# Fitting a nanobody to an HTH AsnC-type domain-containing protein

How does a binder cover a surface where oily and charged groups lie side by side? Burying a hydrophobic side chain is generally favorable, but burying a charge costs energy unless a partner replaces the lost water. Our target, an HTH AsnC-type domain-containing protein from Pseudomonadota, poses this problem across a site built from helices, strands and loops.

Target sequence: MPSLDRYDRQLLRLLQQDASQSVKQLAEAVNLSTTPCWKRLKRLADEGYIRARVALLDPEKLGLGLSVFVQVKTQRHNNAWLEDFARKVMSFEEVVEFYRMSGEWDYMLRVVVRDIAAYDAFYKRLIASVDGLSDISSNFAMEQIKNTTALPIDY

Starting nanobody sequence: QVQLQESGGGLVQAGGSLRLSCAASGSISGFKFLGWYRQAPGKQRELVAAIASNGATYYANSVKGRFTISRDNAANTVYLQMNSLKPEDTAVYYCNVLERLSRIKQENYWGQGTQVTVSS

Predicted starting complex, target first:
Amino acid sequence: MPSLDRYDRQLLRLLQQDASQSVKQLAEAVNLSTTPCWKRLKRLADEGYIRARVALLDPEKLGLGLSVFVQVKTQRHNNAWLEDFARKVMSFEEVVEFYRMSGEWDYMLRVVVRDIAAYDAFYKRLIASVDGLSDISSNFAMEQIKNTTALPIDY
Amino acid sequence: QVQLQESGGGLVQAGGSLRLSCAASGSISGFKFLGWYRQAPGKQRELVAAIASNGATYYANSVKGRFTISRDNAANTVYLQMNSLKPEDTAVYYCNVLERLSRIKQENYWGQGTQVTVSS
């Protein structure tokens, strides 16, 4: 969006790192007074640049530190099948990311579970609830080297 | 159909070492996942360490730097070397494999468990 100015981009960058800062703290950080800063923050939220304000949790401390990257191949590509498949996959709370892919594999899921046995239980529920799958590749994230929600806003 | 048998458990003083072995009834060279779990009384079973077919390893934070998982494909055996043992490592330790049977079918196999007790 060409409507973002330098102050808007600085505020968005700061919010991605720490959204608990007060309006006064943010204003000081970007060299604005409190009222114009507040108005910008409200506009950024109203315009949908700020999608949500949520806490980021430590998955290791919650026993949910295992990610499995699941690729799915199907011989069915009609819209009715896709809508049904998407609905069923989205009903699984373990699935935190779900993409339709280009290339050899048709879909990719990121599945968050407590351990490999929990993944196997999820896997069996998935194949029981969805027909038309021809291949599934399960790739375990053995080490999480980087994982960030921050978008690369250039300033 | 894979049979798993753990051995090497026992009583050891804190600071000591044990080496657990998990012998499989068949070839382990093709298994996607081989791992060690533990379960202390009154607690949930937790994944301790795992080794993938490409040699990549996983360790729970509570054991990282103290435990080492390895595999010997010729002997069809997975090992867990446990050093600097602490009383909180006391648990029944289970070997586990995940075997891909077909493009969409897989099975999860468990051993019987071996007791590890670490005294202070």
């Amino acid at each position: 969006m060409p409507s973002l100015d330098r102050y808007d981009r600085q505020l968005l960058r700061l919010l991605q790192q720490d959204a608990s800062q007060s309006v006064k703290q943010l204003a000081e950080a970007v060299n604005l007074s409190t009222t114009p800063c507040w108005k910008r923050l409200k506009r950024l939220a109203d315009e949908g640049y700020i999608r949500a304000r949520v806490a980021l949790l430590d998955p290791e401390k919650l026993g949910l530190g295992l990610s499995v990257f699941v690729q799915v191949k199907t011989q069915r590509h009609n819209n009715a099948w896709l809508e049904d498949f998407a609905r069923k996959v989205m009903s699984f709370e373990e699935v935190v990311e779900f993409y339709r892919m280009s290339g050899e594999w048709d879909y990719m899921l990121r599945v968050v579970v407590r351990d490999i046995a929990a993944y196997d239980a999820f896997y069996k529920r998935l194949i029981a609830s969805v027909d038309g799958l021809s291949d599934i590749s399960s790739n375990f994230a053995m080490e999480q080297i980087k994982n960030t929600t921050a978008l690369p806003i250039d300033y | 159909q894979v049979q798993l048998q753990e051995s090497g458990g026992g009583l050891v003083q804190a600071g000591g070492s044990l080496r657990l072995s998990c012998a499989a009834s068949g070839s382990i060279s093709g298994f996607k996942f081989l791992g060690w779990y533990r379960q202390a009384p009154g607690k949930q079973r937790e994944l301790v360490a795992a080794i993938a077919s490409n040699g990549a390893t996983y360790y729970a934070n509570s054991v990282k730097g103290r435990f080492t998982i390895s595999r010997d494909n010729a002997a069809n055996t997975v090992y867990l070397q446990m050093n600097s043992l602490k009383p909180e490592d006391t648990a029944v330790y289970y070997c586990n494999v995940l075997e891909r049977l077909s493009r969409i079918k897989q099975e999860n196999y468990w051993g019987q468990g071996t007791q590890v007790t670490v005294s202070s």

All structures and outcomes here are computed predictions, with no experiment behind them. Numbering is sequential along each chain and follows no antibody scheme. Swaps are always in the binder, whose three variable loops are CDR1, CDR2 and CDR3.

## Trial 1: Leu98Phe/Asn108Leu

Against the starting design, the predicted outcome for Leu98Phe/Asn108Leu is a wash. In CDR3, Phe98 keeps leucine's contacts with target Ile116 and Asp120 and adds Tyr119 and Phe140. Leu108 reaches beyond target Asp120 to Ile116 and Ala117. However, binder Arg100 and Gln106 each lose a hydrogen bond, which may offset the extra packing. Neither swap is kept.

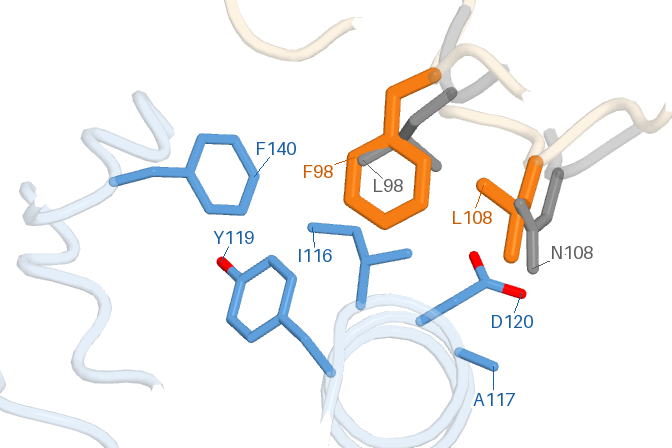
Leu98Phe/Asn108Leu, with old side chains gray, new ones orange, and target Ile116, Ala117, Tyr119, Asp120 and Phe140 blue. Here and below, any dashes link polar atoms that lie close in one sampled model; a bond that most other predictions lack is treated as absent in the text.

## Trial 2: Arg100Leu/Lys105Arg

Note that Arg100Leu/Lys105Arg greatly weakens predicted affinity. In CDR3, Arg100 forms a salt bridge with target Asp135 and a hydrogen bond to the Ile136 backbone. A leucine side chain can do neither and finds no stable partner. Binder position 105 only grazes target Tyr123 with either residue, so losing Arg100 is the likelier cause. The starting design stays.

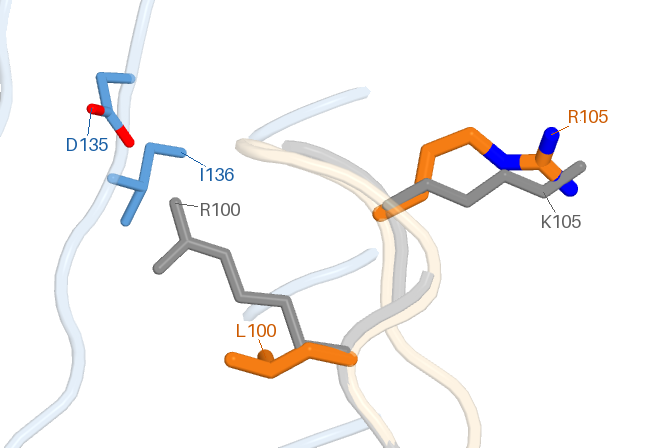
Arg100Leu/Lys105Arg beside target Asp135 and Ile136.

## Trial 3: Phe33Leu/Ile104Leu

Phe33Leu/Ile104Leu is predicted to be an improvement. In CDR1, Leu33 retains phenylalanine's contact with target Ile116 and adds Phe140 and Met142. In CDR3, Leu104 keeps a backbone hydrogen bond to target Tyr123 and extends its packing from Asp135 and Ile136 to Ile127, Leu133 and Ser134. Either leucine could help by covering more hydrophobic surface. Both enter the best design so far.

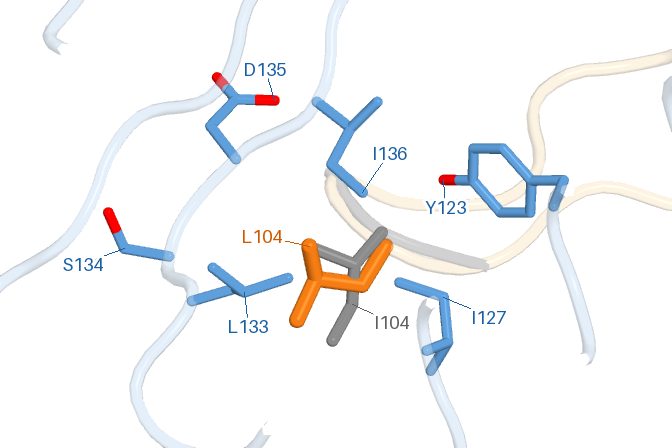
Ile104Leu among target Tyr123, Ile127 and Leu133 through Ile136.

## Trial 4: Ala50Gly/Tyr58Phe/Arg103Tyr

After Ala50Gly/Tyr58Phe/Arg103Tyr, computed affinity is far lower. Beforehand, Ala50 and Tyr58 in CDR2 brush target Met142, while Arg103 in CDR3 lies against target Asp135. The swaps remove a methyl group, a hydroxyl and a positive charge, respectively. The variant cannot be placed reliably on the target, so contacts cannot tell us which loss matters. All three are dropped.

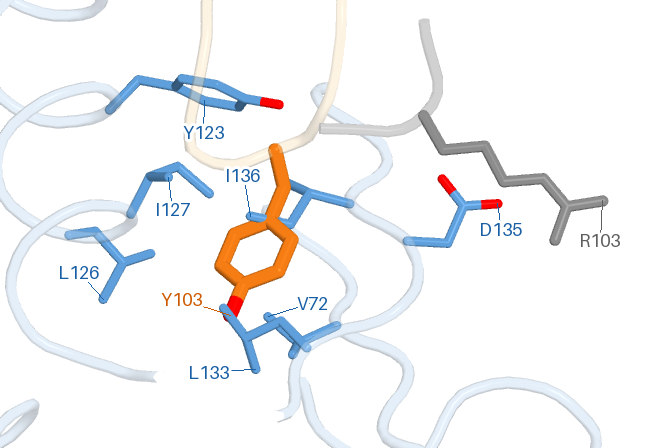
Arg103Tyr, overlaid on the earlier design's pose, near target Tyr123, Leu133, Asp135 and Ile136.

## Trial 5: Ala50Ile/Asn108Lys

Here Ala50Ile/Asn108Lys sharply lowers predicted binding. Isoleucine adds bulk where binder Ala50 lightly touches target Ile116 and Met142, and lysine adds charge where binder Asn108 meets target Asp120. Crowding or a poorly accommodated charge is conceivable, but again there is no dependable bound structure to check. The swaps are discarded.

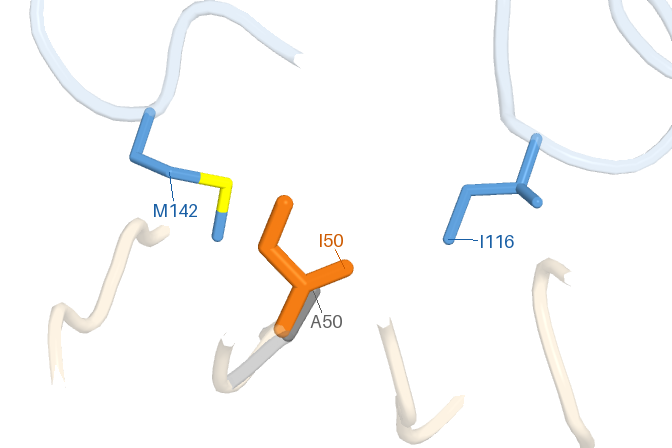
Ala50Ile, overlaid on the earlier design's pose, with target Ile116 and Met142.

## Trial 6: Thr57Leu/Tyr58Asp/Asn108Leu

The Thr57Leu/Tyr58Asp/Asn108Leu variant is expected to engage the target more strongly. In CDR2, Asp58 settles against target Met142, which tyrosine only brushed, while position 57 stays marginal. Leu108 again adds target Ile116 and Ala117 to its Asp120 contact, and the binder's framework residues Tyr37 and Trp110 now also press on Ile116, although its Leu33 and Leu47 let go.

A better hydrophobic cover for this helix is a plausible reason, but Leu108 brought no net gain alongside Phe98 and cannot take sole credit. All three swaps carry forward.

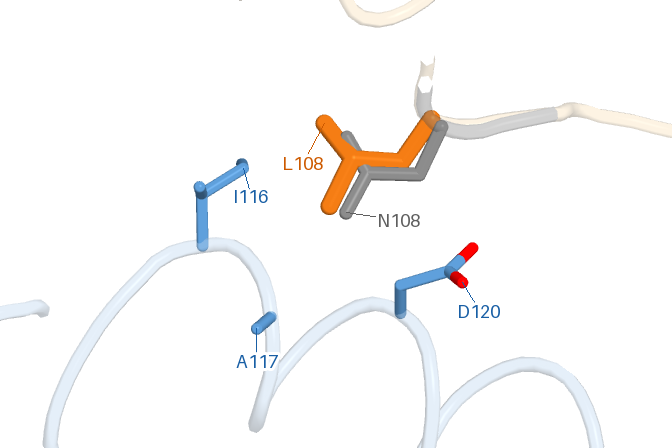
Asn108Leu with target Ile116, Ala117 and Asp120.

## Trial 7: Lys32Leu/Asp58Lys

Compared with the best design so far, the modelled outcome for Lys32Leu/Asp58Lys is a gain. In CDR1, Leu32 gives up lysine's hydrogen bonds to target Ser137, Ser138 and Asn139 and merely skims the surface. Binder Lys58 keeps the contact with target Met142 and reaches the Gly65 backbone with a hydrogen bond, while binder Gln106 gains one to target Ser138.

Lysine's long hydrocarbon stem and polar tip may suit position 58, and the bonds lost at 32 may be easily replaced by water. Both swaps are kept.

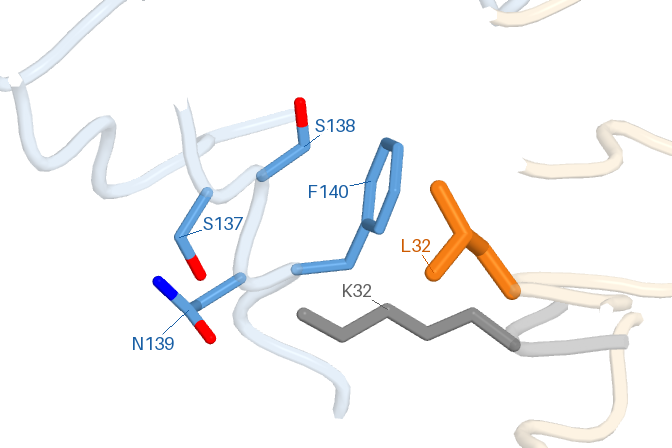
Lys32Leu beside target Ser137, Ser138, Asn139 and Phe140.

## Trial 8: Gly30Asn/Leu33Trp

Note that Gly30Asn/Leu33Trp leaves predicted affinity about as it is. Position 30 in CDR1 has no lasting contact before or after. Binder Trp33 adds target Leu66 and Ile116 to Phe140 and Met142, but binder Leu98 loses its hold on Ile116. The large ring appears to redistribute packing without improving it, and neither swap is adopted.

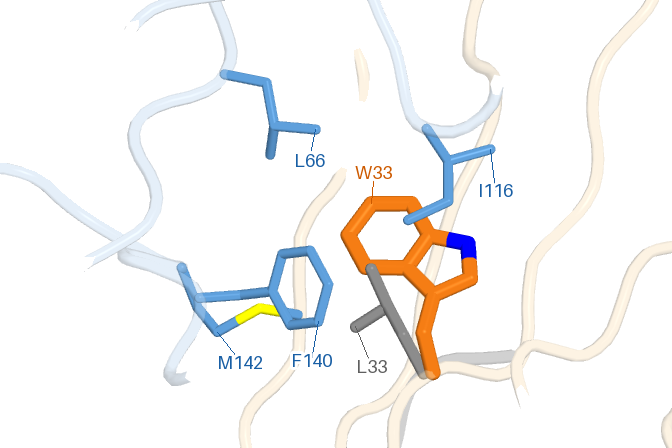
Leu33Trp among target Leu66, Ile116, Phe140 and Met142.

## Trial 9: Leu32Asn/Arg100Phe/Leu108Ser

Leu32Asn/Arg100Phe/Leu108Ser is predicted to be a large setback. Binder Phe100 rests on target Ser138 but forfeits arginine's polar links to Asp135 and Ile136. Small, polar Ser108 keeps only a trace of leucine's packing on the target helix, and Asn32 loses an already faint contact. Two separate parts of the interface suffer, and either could explain the result. None of the swaps is kept.

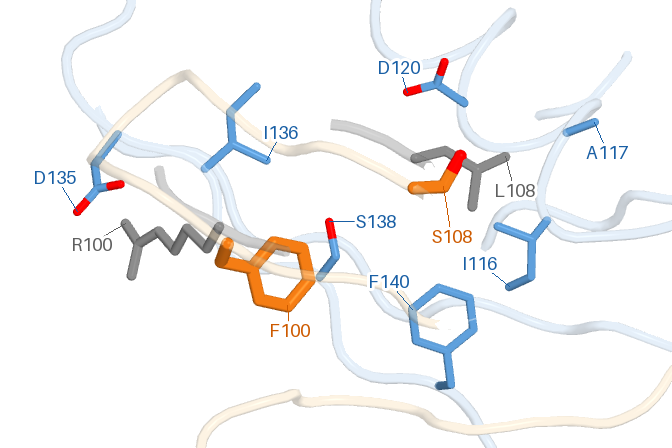
Leu108Ser and Arg100Phe with target Ile116, Ala117, Asp120, Asp135, Ile136 and Ser138.

## Trial 10: Ala50Val/Leu57Tyr/Leu104Gly

After Ala50Val/Leu57Tyr/Leu104Gly, expected affinity is much lower. Binder Gly104 makes backbone hydrogen bonds to target Tyr123 and Asp135 but has no side chain to lay against Ile127, Leu133 and Ile136. Binder positions 50 and 57 still only graze target Met142. The lost leucine packing is the most visible explanation, though Val50 may contribute. The variant is set aside.

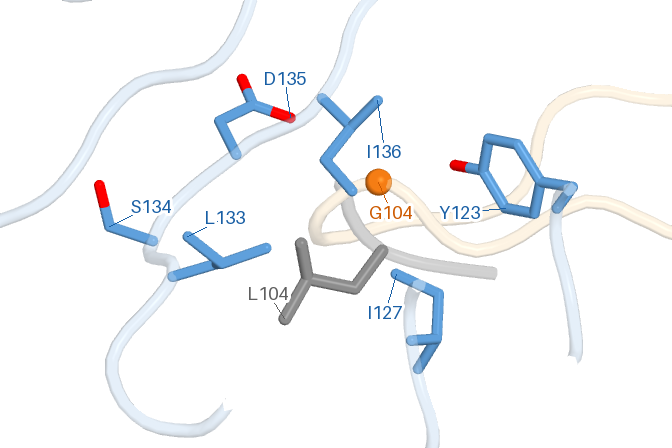
Leu104Gly with target Tyr123, Ile127 and Leu133 through Ile136.

## Trial 11: Arg103Gln/Leu104Ile

Here Arg103Gln/Leu104Ile keeps modelled binding roughly steady. Binder Gln103 preserves both the packing on target Asp135 and a backbone-to-backbone hydrogen bond with Ile136, neither of which requires a positive charge. Binder Ile104 loses target Ile127 and Leu133 but still covers Ser134 through Ile136, which apparently suffices. The best design so far is unchanged.

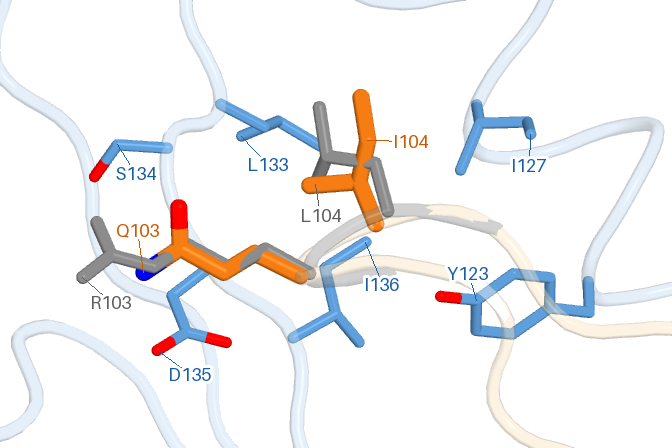
Leu104Ile and Arg103Gln beside target Tyr123, Ile127 and Leu133 through Ile136.

## Trial 12: Leu104Ile/Lys105His

The Leu104Ile/Lys105His variant's predicted engagement remains about the same. Binder Ile104 shows the same reduced reach, His105 stays peripheral like the lysine before it, and Arg103 gains a salt bridge with target Asp135. This second neutral result with isoleucine cautions against crediting the gain in trial 3 to Leu104 alone. Neither swap carries forward.

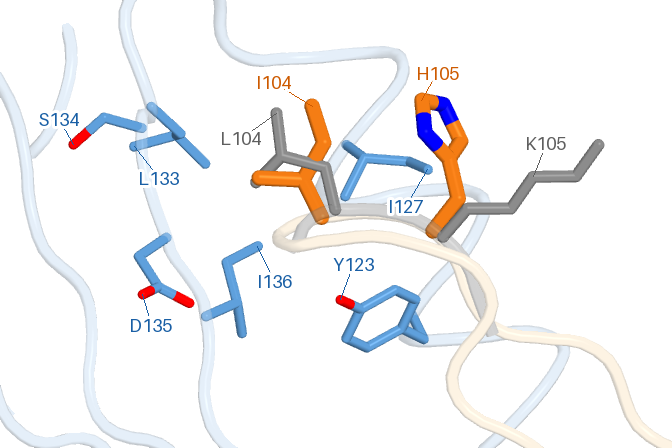
Leu104Ile/Lys105His near target Tyr123, Ile127 and Leu133 through Ile136.

## Trial 13: Arg103Glu/Leu104Ser/Glu107Asp

Against the best design so far, the computed outcome for Arg103Glu/Leu104Ser/Glu107Asp is a loss. Binder Ser104 retains only its backbone bond to target Tyr123. Glu103 keeps arginine's contacts but sets an acid beside target Asp135. Asp107, also in CDR3, preserves the salt bridge to target Lys124 yet sits close to the like-charged Asp120. Lost packing and repulsion may both contribute, and the swaps are dropped.

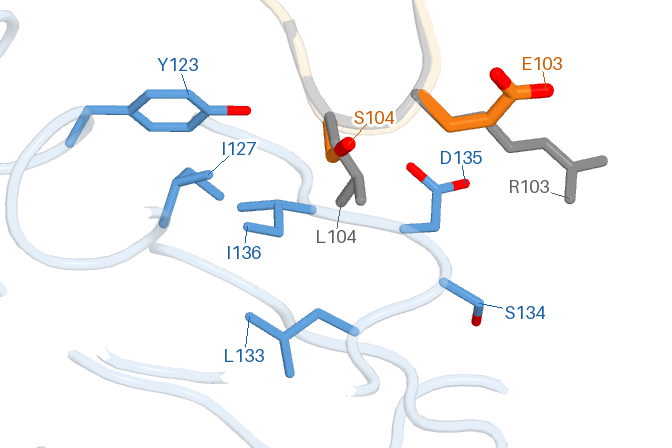
Leu104Ser and Arg103Glu with target Tyr123, Ile127 and Leu133 through Ile136.

## Trial 14: Leu33Phe/Leu98Phe/Leu108Trp

Note that Leu33Phe/Leu98Phe/Leu108Trp severely weakens predicted affinity. Phe33 gains target Ile116 while Phe98 loses it, and Trp108 gives up target Ala117 while gaining a hydrogen bond to Asp120. Binder Tyr37 loses both its packing on target Asp115 and its bond to the Ile116 backbone. Rings at 33 and 98 have been tolerated separately, so Trp108 or the combined bulk may disturb the fit. The leucines stay.

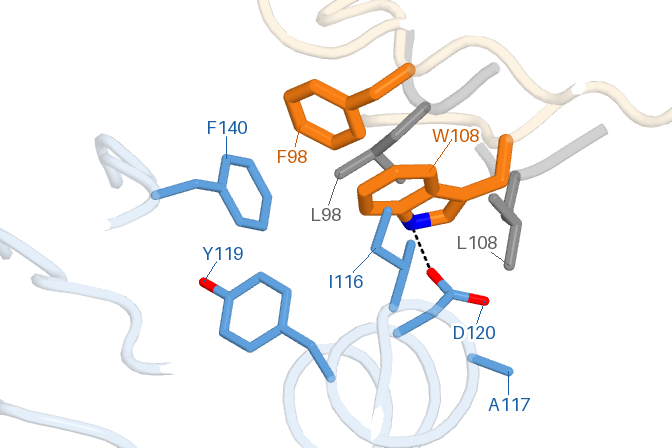
Leu98Phe and Leu108Trp with target Ile116, Ala117, Tyr119, Asp120 and Phe140.

## Trial 15: Leu33Trp/Ala56Gly

Leu33Trp/Ala56Gly is expected to be a wash. Trp33 again adds target Leu66 and Ile116 as binder Leu98 loses Ile116. In CDR2, Gly56 lacks the methyl that rested on target Met142, and binder Gln106 loses its bond to target Ser138. Gains and losses seem to cancel, and neither swap is kept.

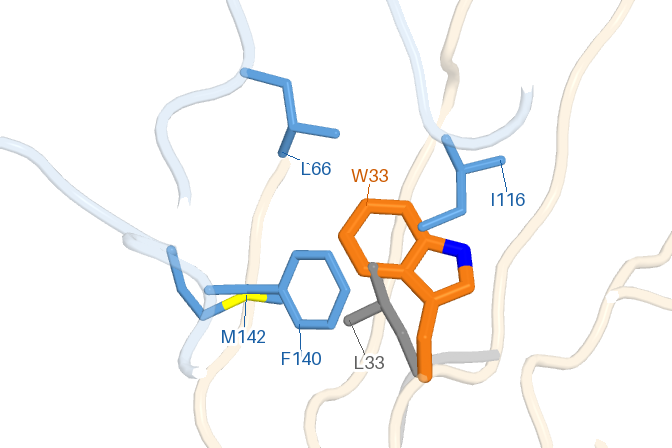
Leu33Trp beside target Leu66, Ile116, Phe140 and Met142.

## What this target asks of a binder

The best design overall comes from trial 7 and carries Lys32Leu/Phe33Leu/Thr57Leu/Tyr58Lys/Ile104Leu/Asn108Leu. It is predicted to bind far better than the start, with a confidently modelled interface.

Final sequence: QVQLQESGGGLVQAGGSLRLSCAASGSISGFLLLGWYRQAPGKQRELVAAIASNGALKYANSVKGRFTISRDNAANTVYLQMNSLKPEDTAVYYCNVLERLSRLKQELYWGQGTQVTVSS

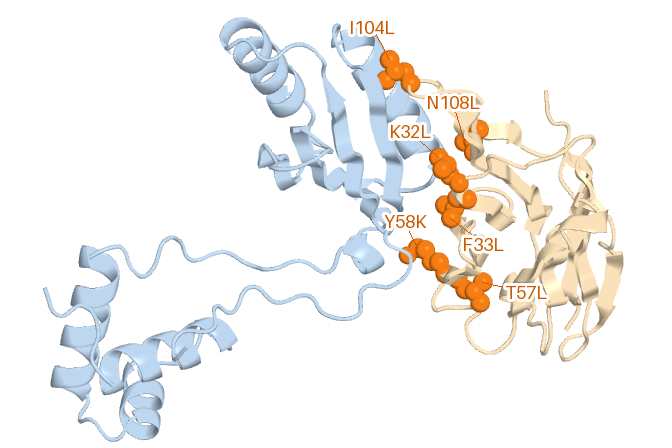
The final complex, with the target pale blue, the binder pale orange, and side chains that differ from the start as orange spheres.

The predictions favor medium-sized hydrophobic side chains over the target's oily surfaces. Binder Leu98 and Leu108, with Tyr37 and Trp110, surround target Ile116. Binder Leu33 covers target Phe140 and Met142, where tryptophan is tolerated without benefit. At binder position 104, either leucine or isoleucine serves against target Ile136.

Around this packing they favor well-placed polar partners: binder Arg100 for target Asp135, Glu107 for target Lys124, and Lys58 for the target Gly65 backbone. Binder position 103 bonds through its backbone and accepts glutamine as well as arginine.

They disfavor a hydrophobic replacement for binder Arg100, glycine or serine at 104, and extra negative charge near the target's aspartates. Every variant that replaces binder Ala50, or puts lysine, serine or tryptophan at 108, also fares far worse. Since these swaps all come with others, each warning remains an inference.